Scientist: The target is an HNH endonuclease signature motif containing protein from Paenibacillaceae, possibly just one domain of it. Where does our 79-residue minibinder sit?

Target sequence: MVKRDRNKYYDENRRNKKAAAFYHSKEWISIRLTAMIRDNYLCQNCLDVKRFVNADVVDHTLPISLRWDLRLTLNNLRSLCHACHNAKTAEDKRRYE

Starting binder: MSVVERYRAKILKAAKEGKVEEIKKAVKSLDEILEEDGLEGVLKFSRTLGFLAHDSPNPEVRKAAKEQSKVFLKFLNEQ

Computed backbone of the complex, before any changes:
Amino acid sequence: MVKRDRNKYYDENRRNKKAAAFYHSKEWISIRLTAMIRDNYLCQNCLDVKRFVNADVVDHTLPISLRWDLRLTLNNLRSLCHACHNAKTAEDKRRYE
Amino acid sequence: MSVVERYRAKILKAAKEGKVEEIKKAVKSLDEILEEDGLEGVLKFSRTLGFLAHDSPNPEVRKAAKEQSKVFLKFLNEQ
């Protein structure tokens, strides 16, 4: 393992712990509920194609690893079903990594 | 108070009281809600089931509400 790779590993672990703490925070739990109510508990991507599918998660449109400052910004939150969330996660990987 | 609002109040009270079997029978309200309040009423009630499926502190209420929400959403998708 090269020295640069070990530093990247430790930085990623710190970001993972920071993200985990955020997702347990009272602030996240509160704004997640607000986003779900705004979105009528429906997957917004499915709704855009006129399908009514239950939301499973509230997704950050711009990931918190990229824009920590927008983690509690309602306009950066979108309710998605698992299928749409999985697709968006894969797209995020291609776009930002 | 509209028909859908009466059914919403009943299902929310049942959920708070842990009456899971009443949640499992939520679909019985569909025809009356549709007749009196239209597709808009059906969608409003489905939103209440979605809320219970995600945010009720009782896991049996969450499970029952999710199953009933799927039934209401299936109906809406067929319209």

Colleague: The site spans the target's helical Arg32, Leu33 and Met36, loop residues Asn40 to Leu42 and Lys50 to Ala55, and strand residue Asp56. The binder meets it with helices 3 and 4. All structures here are computed, so every effect on binding is a prediction, not a measurement.

Scientist: The first round is H54Q, in helix 3. The binder's His54 rests against the target's Met36, Tyr41 and Asp56 and hydrogen-bonds to the Ala55 backbone. What happens?

Colleague: The modelled interface improves, and this becomes the working design. Gln54 touches Met36, Tyr41 and Asp56 but lacks the backbone bond in this model, so the contacts don't explain the gain.

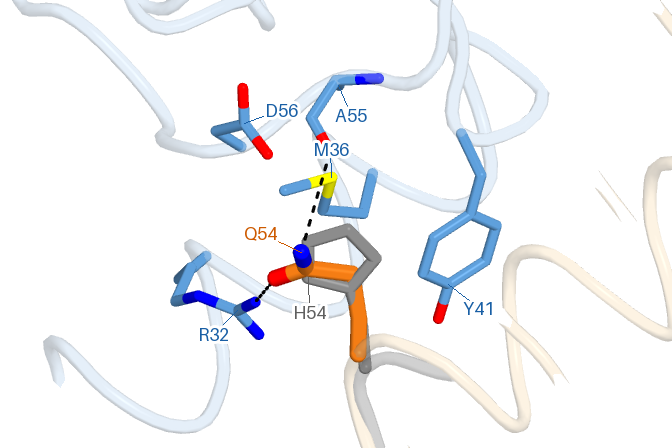
H54Q, with the old side chain gray, the new one orange, and target residues Arg32, Met36, Tyr41, Ala55 and Asp56 blue. In every panel, a dashed line is a polar contact in that particular model; a bond that most other predictions lack is treated as absent in the text.

Scientist: On the same helix, Phe51 lies against the target's Tyr41. What about F51Y?

Colleague: It ranks about the same, so Phe51 stays. Tyrosine also meets Tyr41, and its extra hydroxyl appears to add little.

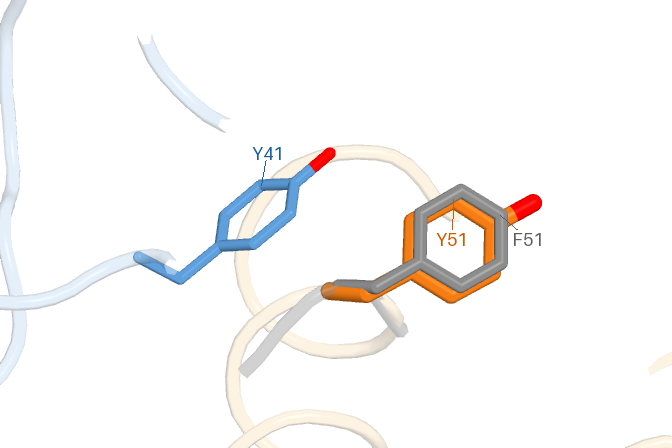
F51Y beside the target's Tyr41.

Scientist: Asp55, also in helix 3, forms a salt bridge with the target's Arg32 and a hydrogen bond with Tyr41. How does D55E fare?

Colleague: It brings a predicted gain and joins H54Q in the working design. Glu55 keeps both interactions and also nestles against Leu33 and Tyr41, while the binder's Lys66 gains contact with the target's Asn54. The extra methylene probably supplies nonpolar contact while keeping the charge near Arg32.

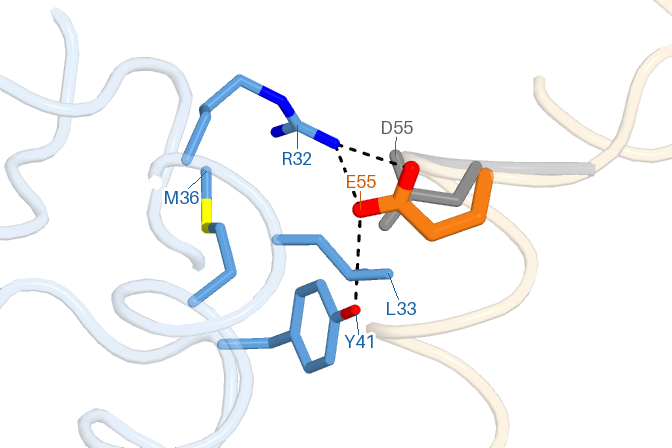
D55E among target residues Arg32, Leu33, Met36 and Tyr41.

Scientist: Ser46 in helix 3 has no consistent contact with the target. Does S46T matter?

Colleague: The ranking hardly moves, and serine remains. Threonine finds no steady partner either. Contacts from the binder's Lys66 to Asn54 and Leu73 to Leu42 drop out, at no evident cost.

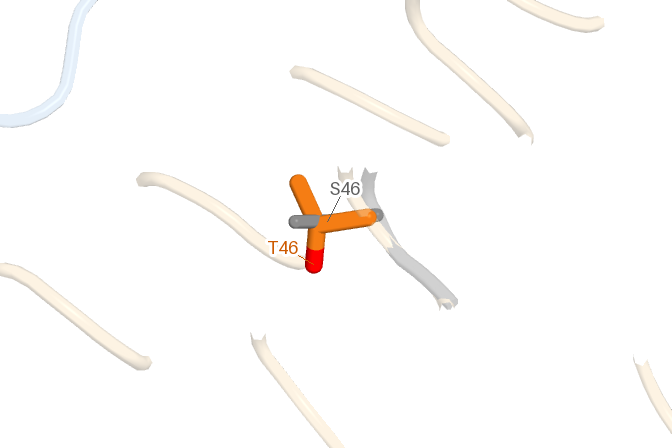
S46T, with no target residue near enough to draw.

Scientist: In the working design, Gln54 now touches the target's Met36 and Tyr41 and hydrogen-bonds to the Ala55 backbone. What does the reversal, Q54H, do?

Colleague: It scores about level, so Gln54 is kept. Histidine makes those contacts and adds Asp56, while the binder's Lys66 loses Asn54. Glutamine's earlier advantage seems to fade once Glu55 is next door.

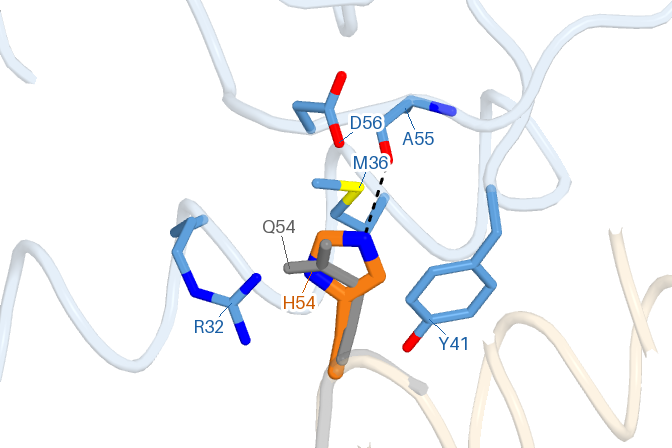
Q54H with target residues Arg32, Met36, Tyr41, Ala55 and Asp56.

Scientist: The binder's Glu55 pairs with Arg32, touches Leu33 and Tyr41, and hydrogen-bonds to that tyrosine. What about E55K?

Colleague: That ranks far worse and is dropped. The binder can't be placed reliably, so there are no new contacts to read. A plausible cause is that lysine replaces the salt bridge with repulsion from the target's Arg32.

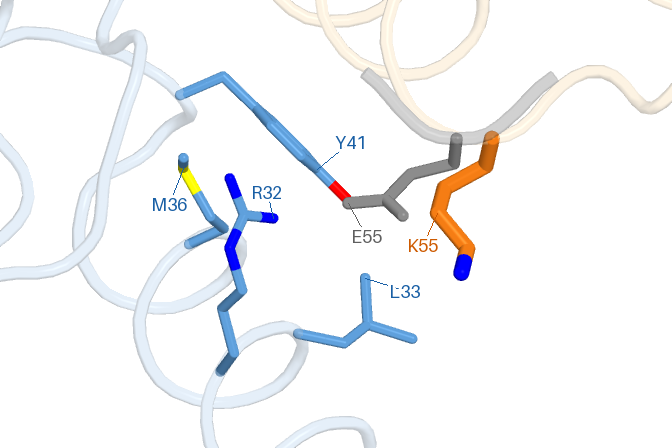
E55K near target residues Arg32, Leu33, Met36 and Tyr41.

Scientist: In helix 4, Asn77 leans on the target's Phe52 and hydrogen-bonds to its backbone. How does N77L do?

Colleague: The predicted loss is large, so Asn77 stays. No dependable binding arrangement emerges. Leucine is similar in size, but its side chain cannot hydrogen-bond, which may leave that backbone group without a partner.

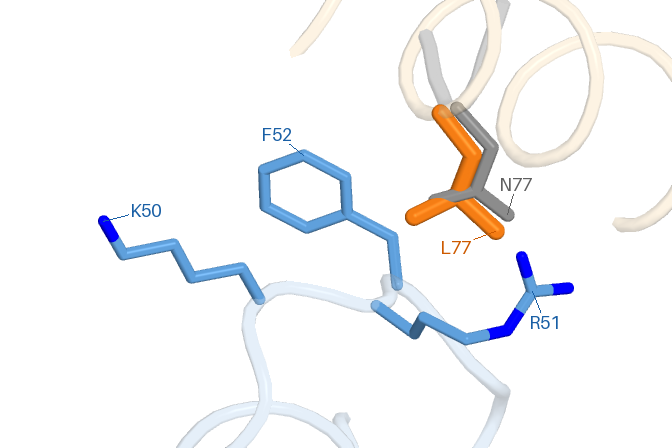
N77L laid onto the earlier design's pose, beside target residues Lys50, Arg51 and Phe52.

Scientist: Back at Glu55, with its links to the target's Arg32, Leu33 and Tyr41, what comes of E55S?

Colleague: It scores far below the working design and is set aside. Serine only grazes Leu33, and being short and neutral, it probably cannot stand in for the acid. The binder's Gln54 gains a hydrogen bond to Arg32, which doesn't make up the difference.

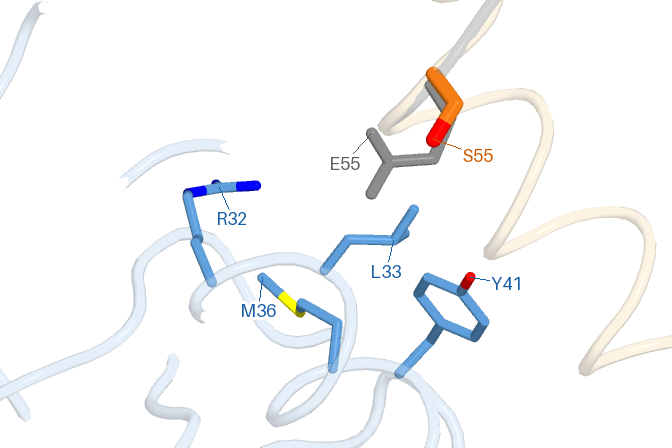
E55S with the target's Arg32, Leu33, Met36 and Tyr41.

Scientist: And N77H, replacing the asparagine that touches the target's Phe52 and bonds to its backbone?

Colleague: The modelled interface deteriorates sharply, so asparagine is retained. His77 bonds to the backbone of the target's Lys50 instead. The binder's Leu43 loses Phe52, and its Lys66 and Leu73 lose Asn54. The ring may shift how the binder sits, suggesting that it matters which backbone group takes the bond.

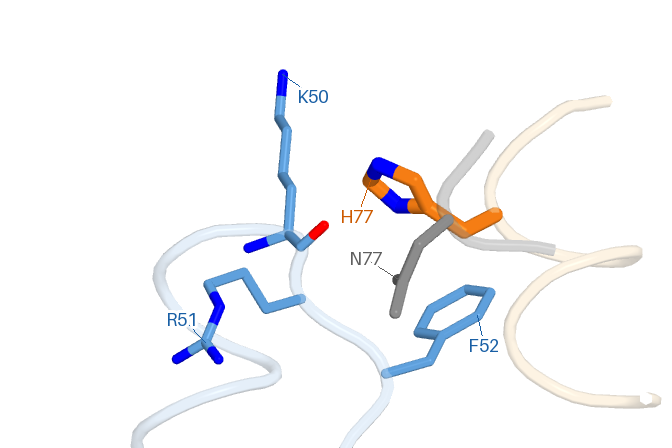
N77H beside the target's Lys50, Arg51 and Phe52.

Scientist: The next mutation is F51L, at the binder ring that meets the target's Tyr41. How does it rank?

Colleague: Worse, so Phe51 remains. Leucine still reaches Tyr41, and the binder's Gln54 picks up a hydrogen bond to Arg32. Since tyrosine is tolerated here, a broad aromatic side chain likely fits Tyr41 better than a smaller, branched one.

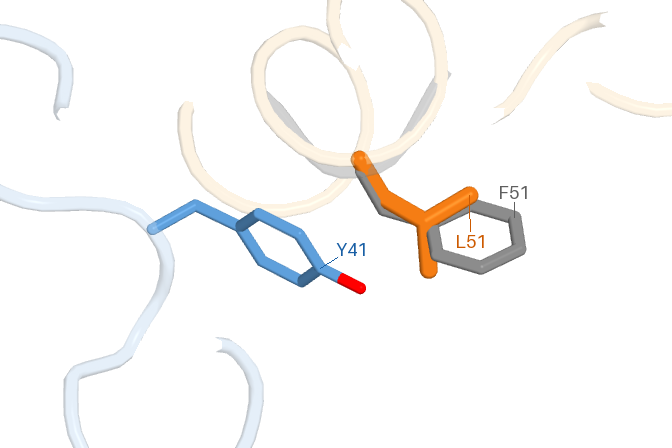
F51L next to the target's Tyr41.

Scientist: What if E55M replaces the glutamate that engages the target's Arg32, Leu33 and Tyr41?

Colleague: It is predicted to be very harmful, and Glu55 stays. Methionine keeps only the Leu33 contact. The binder's Gln54 bonds to Arg32, and its Lys66 loses Asn54. Length and nonpolar surface apparently aren't enough without the carboxylate that serves both Arg32 and Tyr41.

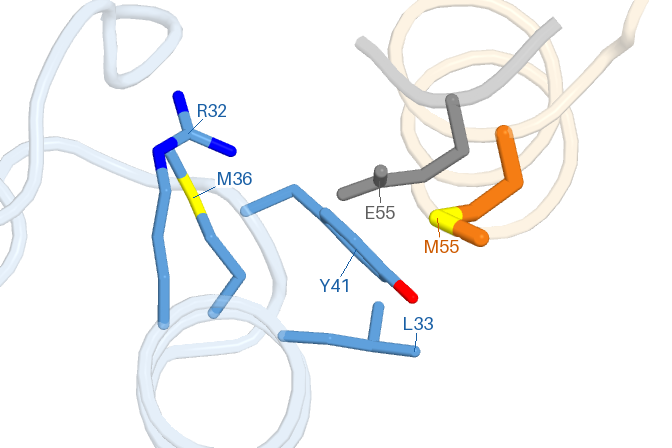
E55M amid target residues Arg32, Leu33, Met36 and Tyr41.

Scientist: Lys70 in helix 4 just brushes the target's Asn54. What does K70N give?

Colleague: No clear predicted change, so it isn't adopted. Asn70 does hydrogen-bond to Asn54, but that may merely replace bonds both groups would make with water.

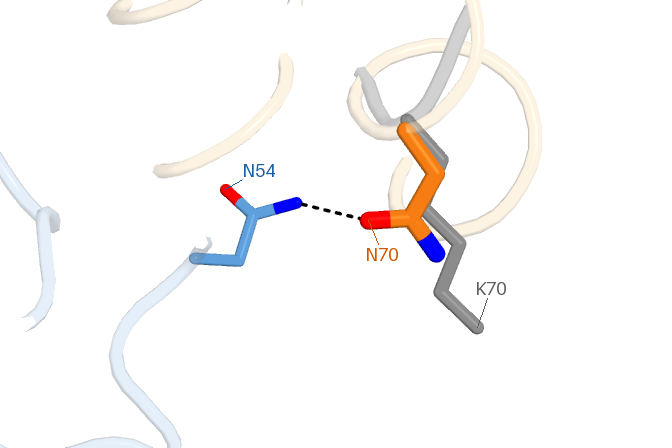
K70N and the target's Asn54.

Scientist: Its binder neighbour Ser69 hydrogen-bonds to that same Asn54. How about S69A?

Colleague: It is predicted to be harmless but no help, so serine stays. Alanine makes only glancing contact with Asn54, and the binder's Lys66 loses touch with that residue. The serine's bond seems to contribute little.

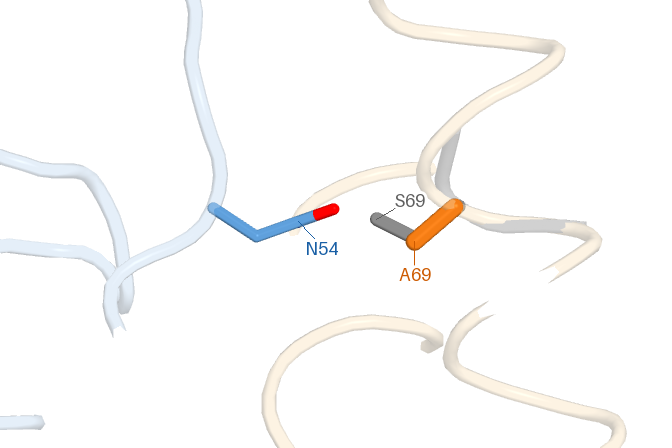
S69A beside the target's Asn54.

Scientist: And K70R, where the binder's lysine scarcely reaches Asn54?

Colleague: It ranks alongside the working design, which keeps Lys70. Arginine also just skims Asn54, so this position probably lies at the tolerant edge of the interface.

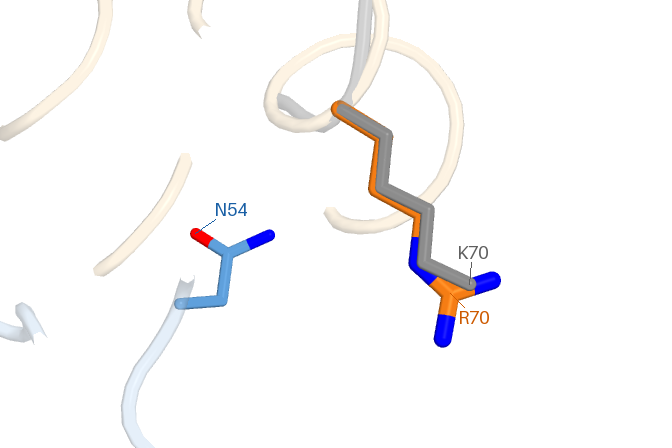
K70R near the target's Asn54.

Scientist: This round is N77V, again at the binder's contact with Phe52 and its backbone. What is the result?

Colleague: A large predicted loss, leaving Asn77 in place. The binder's position becomes uncertain. Valine, like leucine, has no side-chain group for the backbone bond, and its branching close to the main chain may also suit the helix poorly.

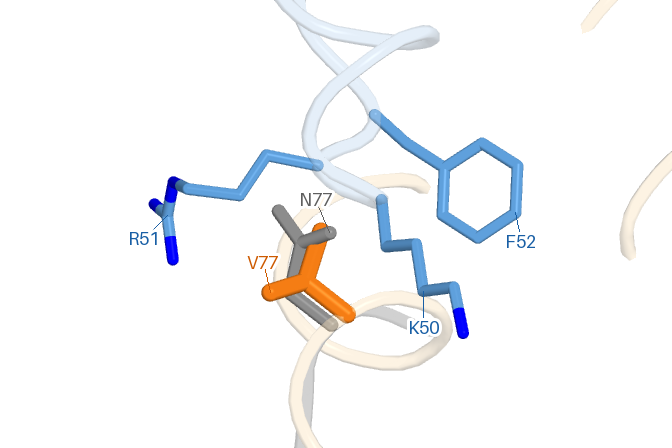
N77V overlaid on the earlier design's pose, with target residues Lys50, Arg51 and Phe52.

Scientist: Arg47 in helix 3 lies against the target's Asn40 and hydrogen-bonds to it. What follows from R47N?

Colleague: It scores much the same, and Arg47 is kept. Asn47 touches Asn40 without the bond, while the binder's Gln54 gains one to Arg32. The Asn40 bond may be dispensable, or the new one may offset it.

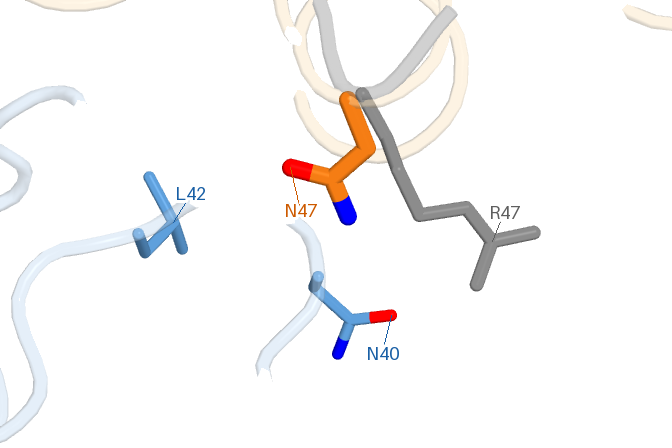
R47N with target residues Asn40 and Leu42.

Scientist: Which design is best overall?

Colleague: The one carrying H54Q and D55E. It ranks far better than the start, and its interface is predicted with confidence.

Final binder: MSVVERYRAKILKAAKEGKVEEIKKAVKSLDEILEEDGLEGVLKFSRTLGFLAQESPNPEVRKAAKEQSKVFLKFLNEQ

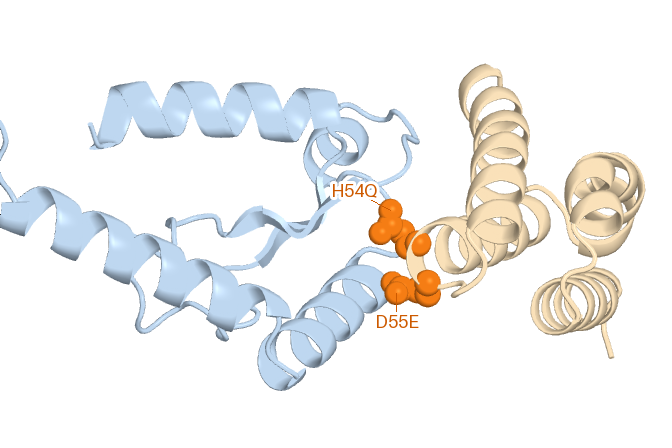
The whole final complex, with the target pale blue, the binder pale orange, and side chains that differ from the start as orange spheres.

Scientist: So what does this target want from a binder?

Colleague: The predictions favor two polar anchors. One is an acid at binder position 55, preferably glutamate, which pairs with the target's Arg32, bonds to Tyr41 and reaches Leu33. The other is asparagine at 77, bonded to the target's Phe52 backbone. They also favor an aromatic ring at 51 against Tyr41, and accept glutamine or histidine at 54 once Glu55 is present.

In the model, the binder's Leu43, Leu73 and Leu76 gather around Phe52, and its Lys66 forms a salt bridge with Asp56, though no mutation tests those positions. Binder positions 46, 47, 69 and 70 tolerate the substitutions tried, and adding or removing a hydrogen bond there makes little predicted difference. The predictions argue against lysine, serine or methionine at 55, against leucine, valine or histidine at 77, and, less strongly, against leucine at 51.